# A helical minibinder against a cupin barrel protein

The site on this target, a cupin 2 conserved barrel domain-containing protein from Phytohabitans flavus, is largely a set of hydrophobic strands bordered by loops and charged side chains. A binder has to shield that surface from water while finding partners for the polar groups it covers. All structures and binding effects here are computational predictions, with no experimental measurements behind them.

Target sequence, possibly one domain of the protein: MVKSEEQTRPVRLDGWRDASLTRIAELPVGVSVVLYEVQPGGCMRLSGQEDHEALMVLAGSGWVEADDGDRQPVGSGHRVSVRPDDSVTIGTERGLALLSIFGGWMLPE

Starting binder sequence: GAEKLREKFFKEFFKAFKAGDVESIEYALRILKNYDSEEAKEIKSILLEILEKKNKKAYEKMKKEIN

Predicted complex (target, then binder):
């Protein structure tokens, strides 16, 4: 009994503002697929991951910023790769949706 | 460069959902139906391909639903 329609939730964590997470799938081999949706003016933070997380922009545009520096634009065609020992903040002025896939067998390259 | 990384993302996505069940694919398609970017279209195409091979009746129903 897989079920999933209750999965979209506002995230209430430090570094998250006006953003939600929908778990699209928990798949065999320990892989998860997640949709992140960030509302205009919002942000989300990824840190403490056990594995690389690869995210692809599905809609909108925004920016990604590492803790120690540069804010880089992201939009259609862009992907964000977050290493386990890295932290990033992702935000948007006009709205952003990202599809993420991660798990113990996923390798970014 | 960037094309190889994009292809790797889609390859891993395909592999993961191929291992999953029909219900996971159907739910993913319902969530993603509202996205029309080129990346979203490609993801939906991959999911539909997998669904067709797993259960053709579910595939036909889902194609109509996410139209």
């Amino acid at each position: 009994m897989v079920k999933s329609e209750e999965q979209t939730r506002p995230v209430r964590l430090d570094g998250w503002r006006d953003a939600s997470l929908t778990r699209i799938a928990e798949l065999p081999v320990g892989v998860s697929v997640v949709l992140y949706e960030v509302q205009p003016g919002g942000c989300m933070r990824l840190s403490g991951q056990e594995d690389h997380e690869a995210l692809m922009v599905l809609a909108g545009s925004g920016w990604v910023e590492a803790d120690d520096g540069d804010r880089q634009p992201v939009g259609s065609g862009h992907r964000v790769s977050v290493r386990p020992d890295d932290s990033v903040t992702i935000g948007t002025e006009r709205g952003l949706a990202l599809l993420s896939i991660f798990g113990g067998w996923m390798l970014p390259e | 460069g960037a094309e190889k990384l994009r292809e790797k993302f889609f390859k891993e996505f395909f592999k993961a959902f191929k291992a999953g069940d029909v219900e996971s694919i159907e739910y993913a398609l319902r969530i993603l139906k509202n996205y029309d970017s080129e990346e979203a279209k490609e993801i939906k195409s991959i999911l539909l391909e997998i669904l067709e091979k797993k259960n053709k009746k579910a595939y036909e129903k889902m194609k109509k639903e996410i139209n």

The binder has 67 residues and meets the target with three helices. Each trial edits the reference, the best design so far, and is compared with it. Edited residues always belong to the binder.

## Helix 1 and its surroundings

Trial 1 puts glycine in place of Glu12 and histidine in place of Phe17, and is predicted to bind far worse. In the reference, Glu12 lies against the target's Trp105 and Met106, while Phe17 covers its Ala25, Leu27 and Val33. The variant has no reliable docked structure. Glycine may loosen the helix, and histidine is probably too polar for that patch.

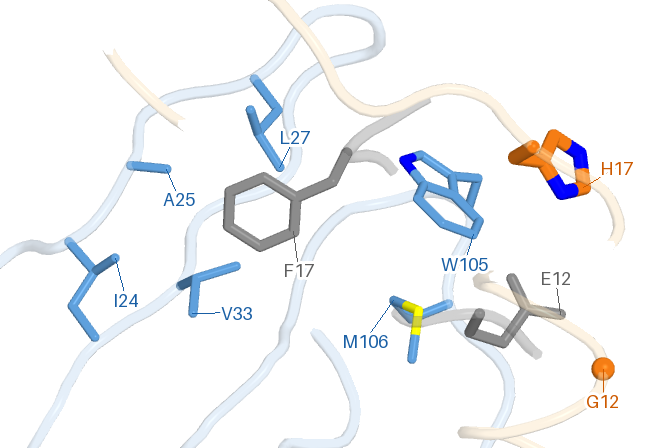
Histidine at binder position 17 and glycine at 12, overlaid on the earlier pose near target Leu27, Val33 and Trp105, with old side chains gray, new ones orange and target residues blue. In every panel, a dashed line is a polar contact in that particular model; the description keeps to bonds found in a majority of the models.

With alanine in place of Phe17 and valine in place of Ala28, trial 2 is far inferior by the score. Ala28 only grazes the target's Ile24 in the reference, and the variant cannot be placed with confidence. A methyl group at 17 would leave much of the hydrophobic patch bare, a plausible cause.

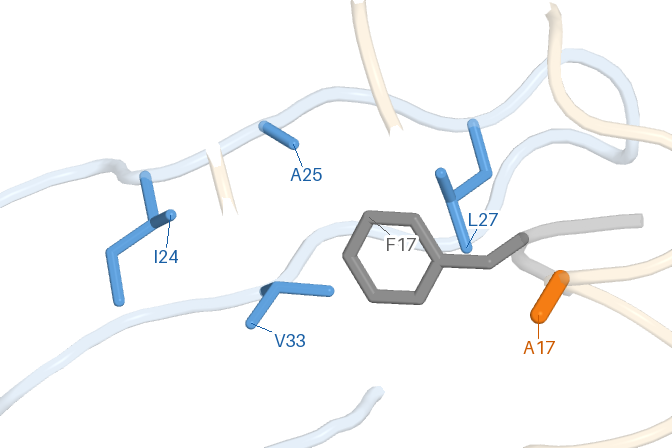
Alanine in place of binder Phe17, with target Ile24, Ala25, Leu27 and Val33.

Trial 3 pairs glutamate in place of Leu5 with valine in place of Ala28, and predicted binding is weaker. Both sit closer than their predecessors, Glu5 against target Arg79 and Val28 against target Ile24, but no salt bridge forms. Meanwhile, binder Ala16 loses target Val31 and binder Ile43 loses target Met56. Since Val28 still permits docking here, Ala17 is the likelier culprit in trial 2.

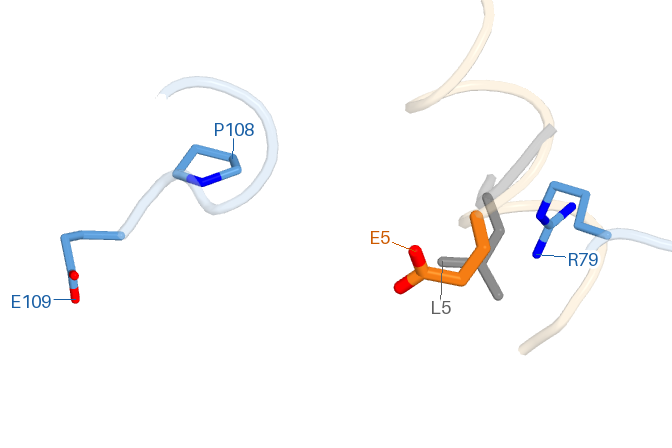
Glutamate in place of binder Leu5, with target Arg79, Pro108 and Glu109.

Arginine in place of Glu12, histidine in place of Phe17 and glutamate in place of Asp21 are predicted to be very damaging in trial 4. No dependable pose emerges. Asp21 is a loop residue with no lasting target contact, so suspicion falls on the charge reversal beside target Trp105 and, again, on the loss of the phenyl ring.

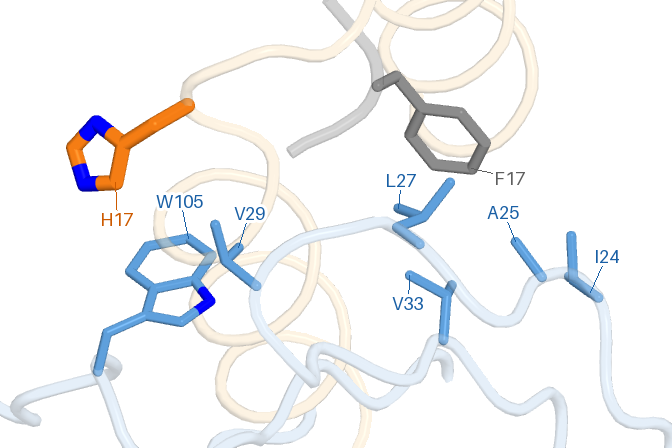
Histidine in place of binder Phe17, overlaid on the earlier pose, with target Ala25, Leu27 and Val33.

## Contacts across the helical bundle

Trial 5 introduces phenylalanine in place of Ala16, glutamate in place of Gly20, serine in place of Ala40 and threonine in place of Ile43. The set is predicted to impair binding severely, and the docking becomes uncertain. In the reference, Ala16 meets the target's Val31 and Gly20 skims its Leu27 and Pro28, so large replacements may not fit. On helix 3, the edits bring hydroxyls to positions facing target Leu58, Met56 and Leu99.

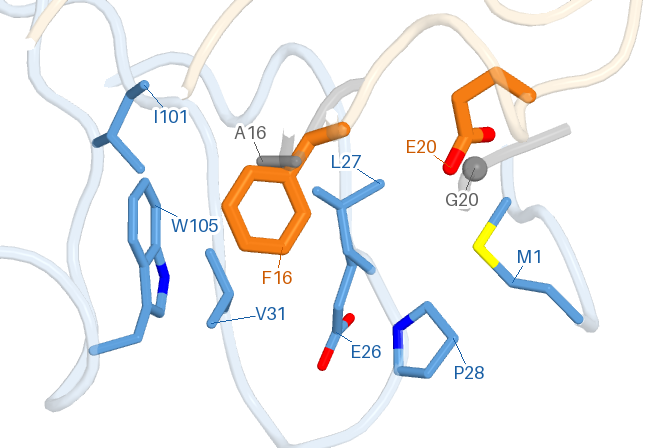
Phenylalanine at binder position 16 and glutamate at 20, with target Leu27, Pro28 and Val31.

Trial 6 has proline in place of Lys8, valine in place of Phe10, glutamine in place of Tyr27 and glutamate in place of Ile31, and is predicted to bind much worse. The original residues touch the target at Pro108, Met56, Ser4 and Ile24, whereas the variant has no trustworthy placement. Proline could disrupt helix 1, and a charge beside target Ile24 could be costly, but the causes cannot be separated.

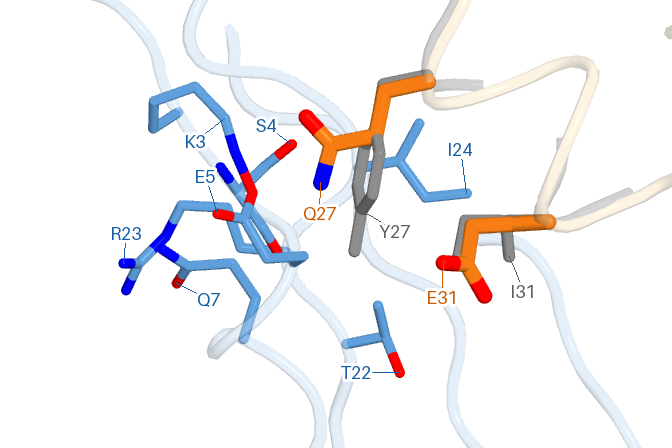
Glutamine at binder position 27 and glutamate at 31, overlaid on the earlier pose, with target Ser4, Thr22 and Ile24.

In trial 7, serine in place of Ile31 and alanine in place of Glu39 are predicted to be tolerated, with about no net change. Ser31 still touches target Ile24. Ala39 keeps target Met56 but gives up glutamate's hydrogen bonds to target Ser76 and the Gly77 backbone. Binder Ser37 and Arg6, respectively, take over those partners, which may compensate. The reference stays.

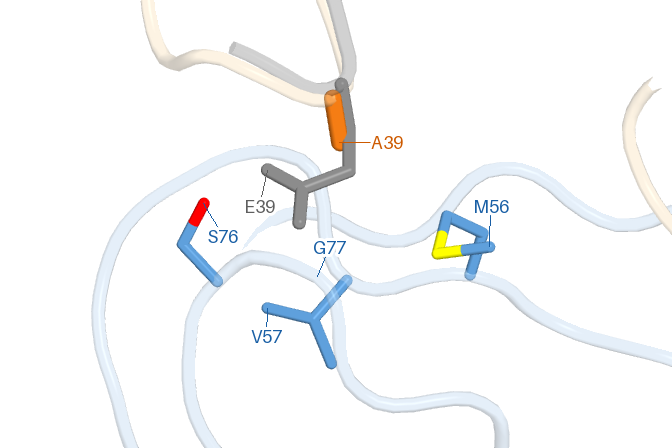
Alanine in place of binder Glu39, with target Met56, Ser76 and Gly77.

Trial 8 uses phenylalanine in place of Glu12, tryptophan in place of Lys15, tyrosine in place of Ala19 and tyrosine in place of Ile43. It is inferior by the score. In the reference, Lys15 and Ala19 only brush target Trp105 and Pro28, while Ile43 already fits against target Met56 and Leu99. The added rings may crowd the interface, though the modelled pose is too uncertain to tell.

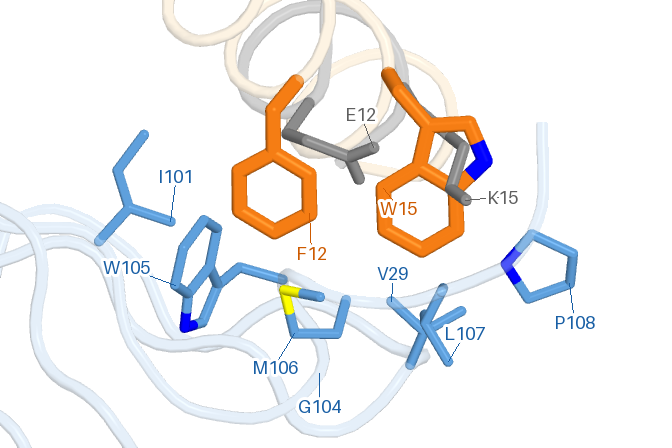
Phenylalanine at binder position 12 and tryptophan at 15, with target Ile101, Trp105, Met106 and Leu107.

## The charged rim and helix 2

Glutamate in place of Lys8, glutamate in place of Ser24 and arginine in place of Asn34 are predicted to improve binding in trial 9. Position 8 trades contact with target Pro108 for a salt bridge to target Arg79. Arg34 forms another with target Glu37, where asparagine had no steady partner, and Glu24 rests against target Leu27, which serine scarcely reached. Matching the rim's charges probably helps, although no edit is isolated. All three enter the reference.

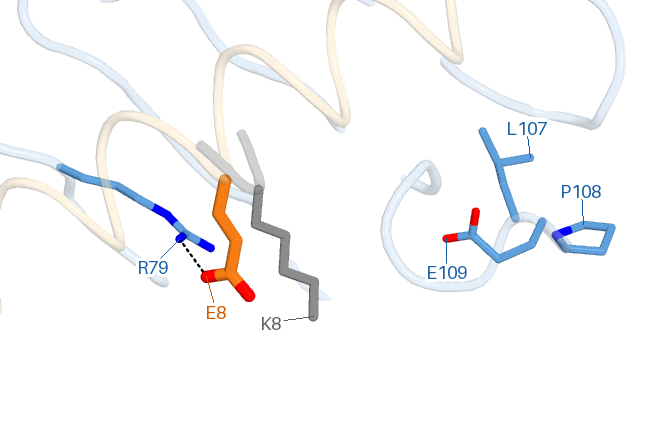
Glutamate in place of binder Lys8, with target Arg79, Leu107 and Pro108.

Trial 10 tests lysine in place of Glu8, aspartate in place of Glu24 and phenylalanine in place of Tyr27, and predicted binding is weaker. The bridge to target Arg79 disappears, and Phe27 stays on target Ile24 but lacks tyrosine's hydrogen bond to the target's Glu5 backbone. Asp24 gains a salt bridge with target Lys3, apparently too little to offset the losses.

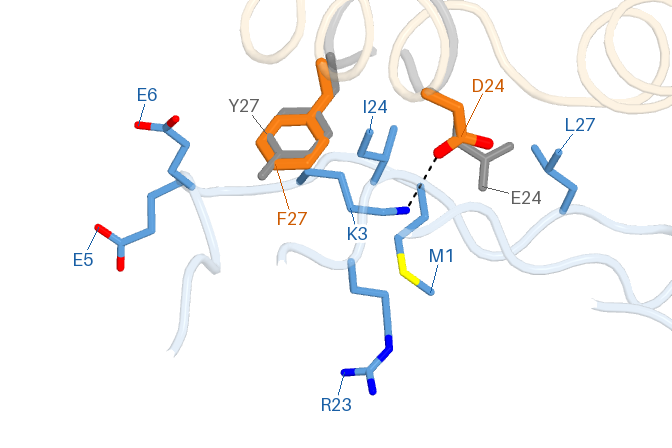
Phenylalanine at binder position 27 and aspartate at 24, with target Lys3, Glu5, Ile24 and Leu27.

Trial 11 combines arginine in place of Lys11, valine in place of Ala16, phenylalanine in place of Tyr27 and valine in place of Ile31. It is predicted to bind better and becomes the reference. Val16 reaches beyond target Val31 to Val33 and Leu107, suggesting that a modest increase in size fills spare room. Nearby, binder Lys15 gains hydrogen bonds to the backbone of target Gly104 and Leu107.

Phe27 lies against the target's Lys3, Thr22 and Ile24, binder Val31 keeps Ile24 but loses Thr22, and Arg11 just brushes target Glu109. Because Phe27 appears in both this trial and trial 10, the tyrosine hydroxyl looks dispensable.

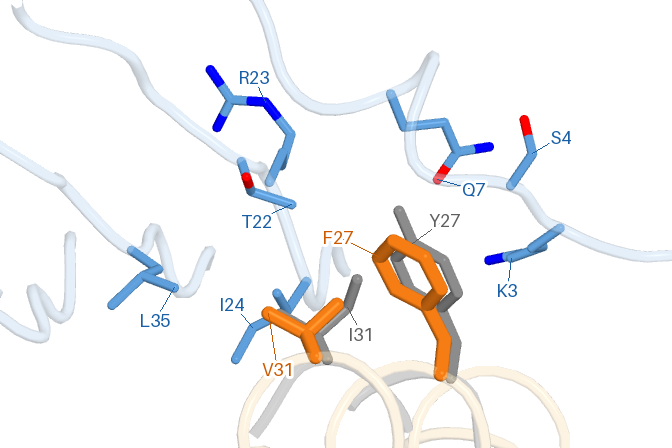
Phenylalanine at binder position 27 and valine at 31, with target Lys3, Thr22 and Ile24.

## The middle of helix 1 and the ring at position 27

Asparagine in place of Phe13 and glutamine in place of Lys15 are predicted to be highly damaging in trial 12. Phe13 covers the target's Val33, Leu99 and Ile101, whereas Asn13 touches Met106 instead. Gln15 loses lysine's backbone partners. The binder shifts, and its Phe14 moves onto Leu99 and Ile101, as if filling the vacancy.

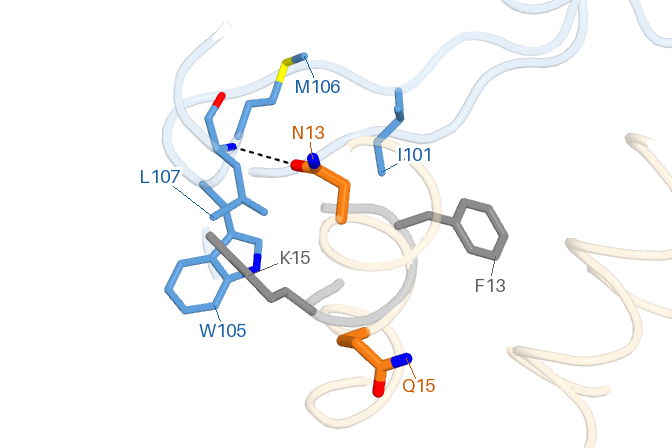
Asparagine at binder position 13 and glutamine at 15, with the old binder overlaid on the new pose, near target Ile101, Met106 and Leu107.

Trial 13, with arginine in place of Phe13 and alanine in place of Phe27, is predicted to bind far worse. Arg13 lies against target Ile101 and Trp105, leaving Val33 and Leu99, and Ala27 hardly reaches target Ile24. The pose moves again, and binder Phe9 loses target Ala54 and Leu55. A charged side chain seems a poor substitute for the ring on these hydrophobic strands.

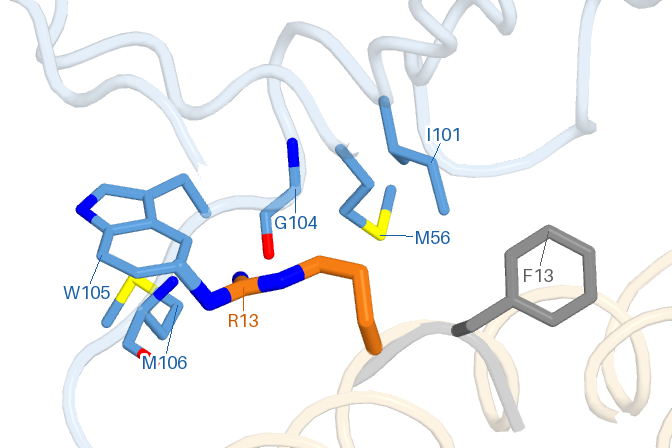
Arginine in place of binder Phe13, with the old binder overlaid on the new pose, near target Met56, Ile101 and Trp105.

Predicted binding is also much weaker in trial 14, with isoleucine in place of Phe13 and glycine in place of Val16. Ile13 likewise exchanges target Val33 and Leu99 for Trp105 in a displaced pose, and Gly16 abandons valine's hydrophobic contacts. The recurring shift suggests that position 13 needs phenylalanine's shape as well as its hydrophobicity, though each replacement comes with a second edit.

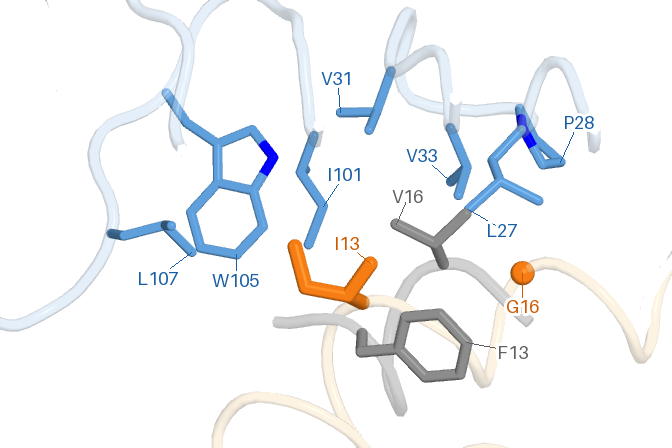
Glycine at binder position 16 and isoleucine at 13, with target Val31, Val33, Ile101 and Trp105.

Methionine in place of Glu12 and leucine in place of Phe27 leave predicted binding about the same in trial 15. Met12 settles against target Ile101, which glutamate only skirted. Leu27 of the binder keeps target Ile24 but loses Lys3 and Thr22, and binder Lys15 loses its hydrogen bonds to the target backbone. Gains and losses may cancel, and neither edit is kept.

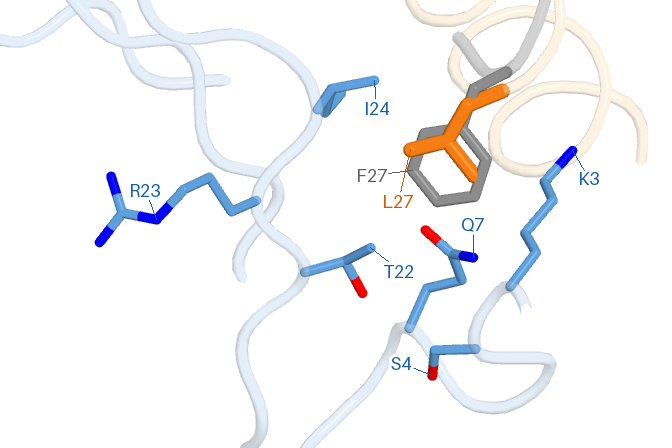
Leucine in place of binder Phe27, with target Lys3, Thr22 and Ile24.

## The strand from Met56 to Ala59 of the target

Trial 16 puts tyrosine in place of Phe10 and threonine in place of Ser37, and the pair is predicted to be advantageous. Tyr10 stays against target Met56. Thr37 preserves serine's hydrogen bond to the target's Leu58 backbone and adds contact with its Ala59, plausibly through the extra methyl group. Binder Arg6 also reaches target Gly77, although Phe13 loses target Leu99. Both edits are kept.

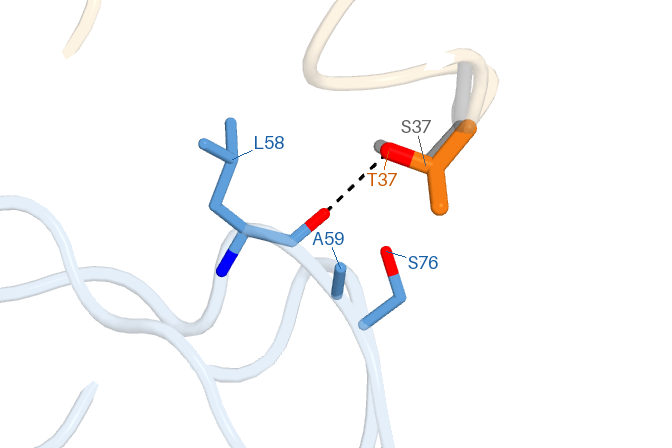
Threonine in place of binder Ser37, with target Leu58, Ala59 and Ser76.

## The complete interface

The best design carries the edits of trials 9, 11 and 16. It is far superior to the start by the score, and its interface is modelled with confidence.

Final binder sequence: GAEKLREEFYREFFKVFKAGDVEEIEFALRVLKRYDTEEAKEIKSILLEILEKKNKKAYEKMKKEIN

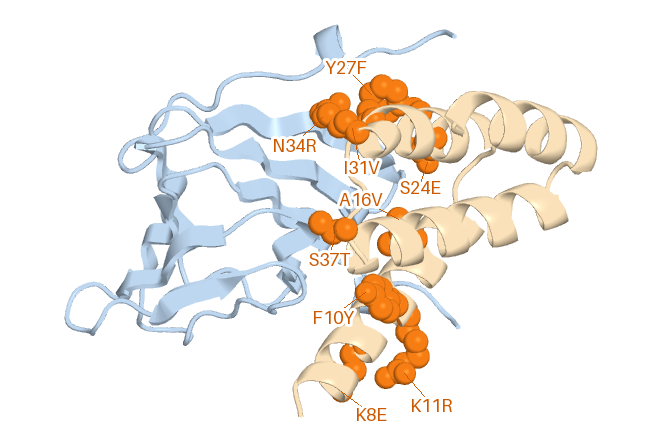
The whole final complex, with the target pale blue, the binder pale orange and side chains that differ from the start as orange spheres.

The predictions favor a hydrophobic center built on helix 1. Phe9, never edited, spans the target's Ala54 to Met56, Leu99 and Ile101. Phe13 covers target Val33 and Ile101, and Phe17 covers Ile24, Ala25 and Val33. Position 16 suits a compact hydrophobe such as valine, and position 10 an aromatic ring against target Met56. Nonpolar residues at 27, 40 and 43 extend the cover to target Ile24, Leu58 and Leu99, while position 31 accepts smaller side chains.

At the rim, the predictions favor arginine at 34 and tyrosine at 35 facing target Glu37, with threonine at 37 and lysine at 15 bonding to the target backbone. Glutamates at 8 and 24 belong to the favored set, although the Glu8 salt bridge is not evident in the final model. Judging from edits made in groups, the changes to avoid are replacing Phe13 or Phe17, putting glycine or proline into helix 1, and adding several bulky rings at once.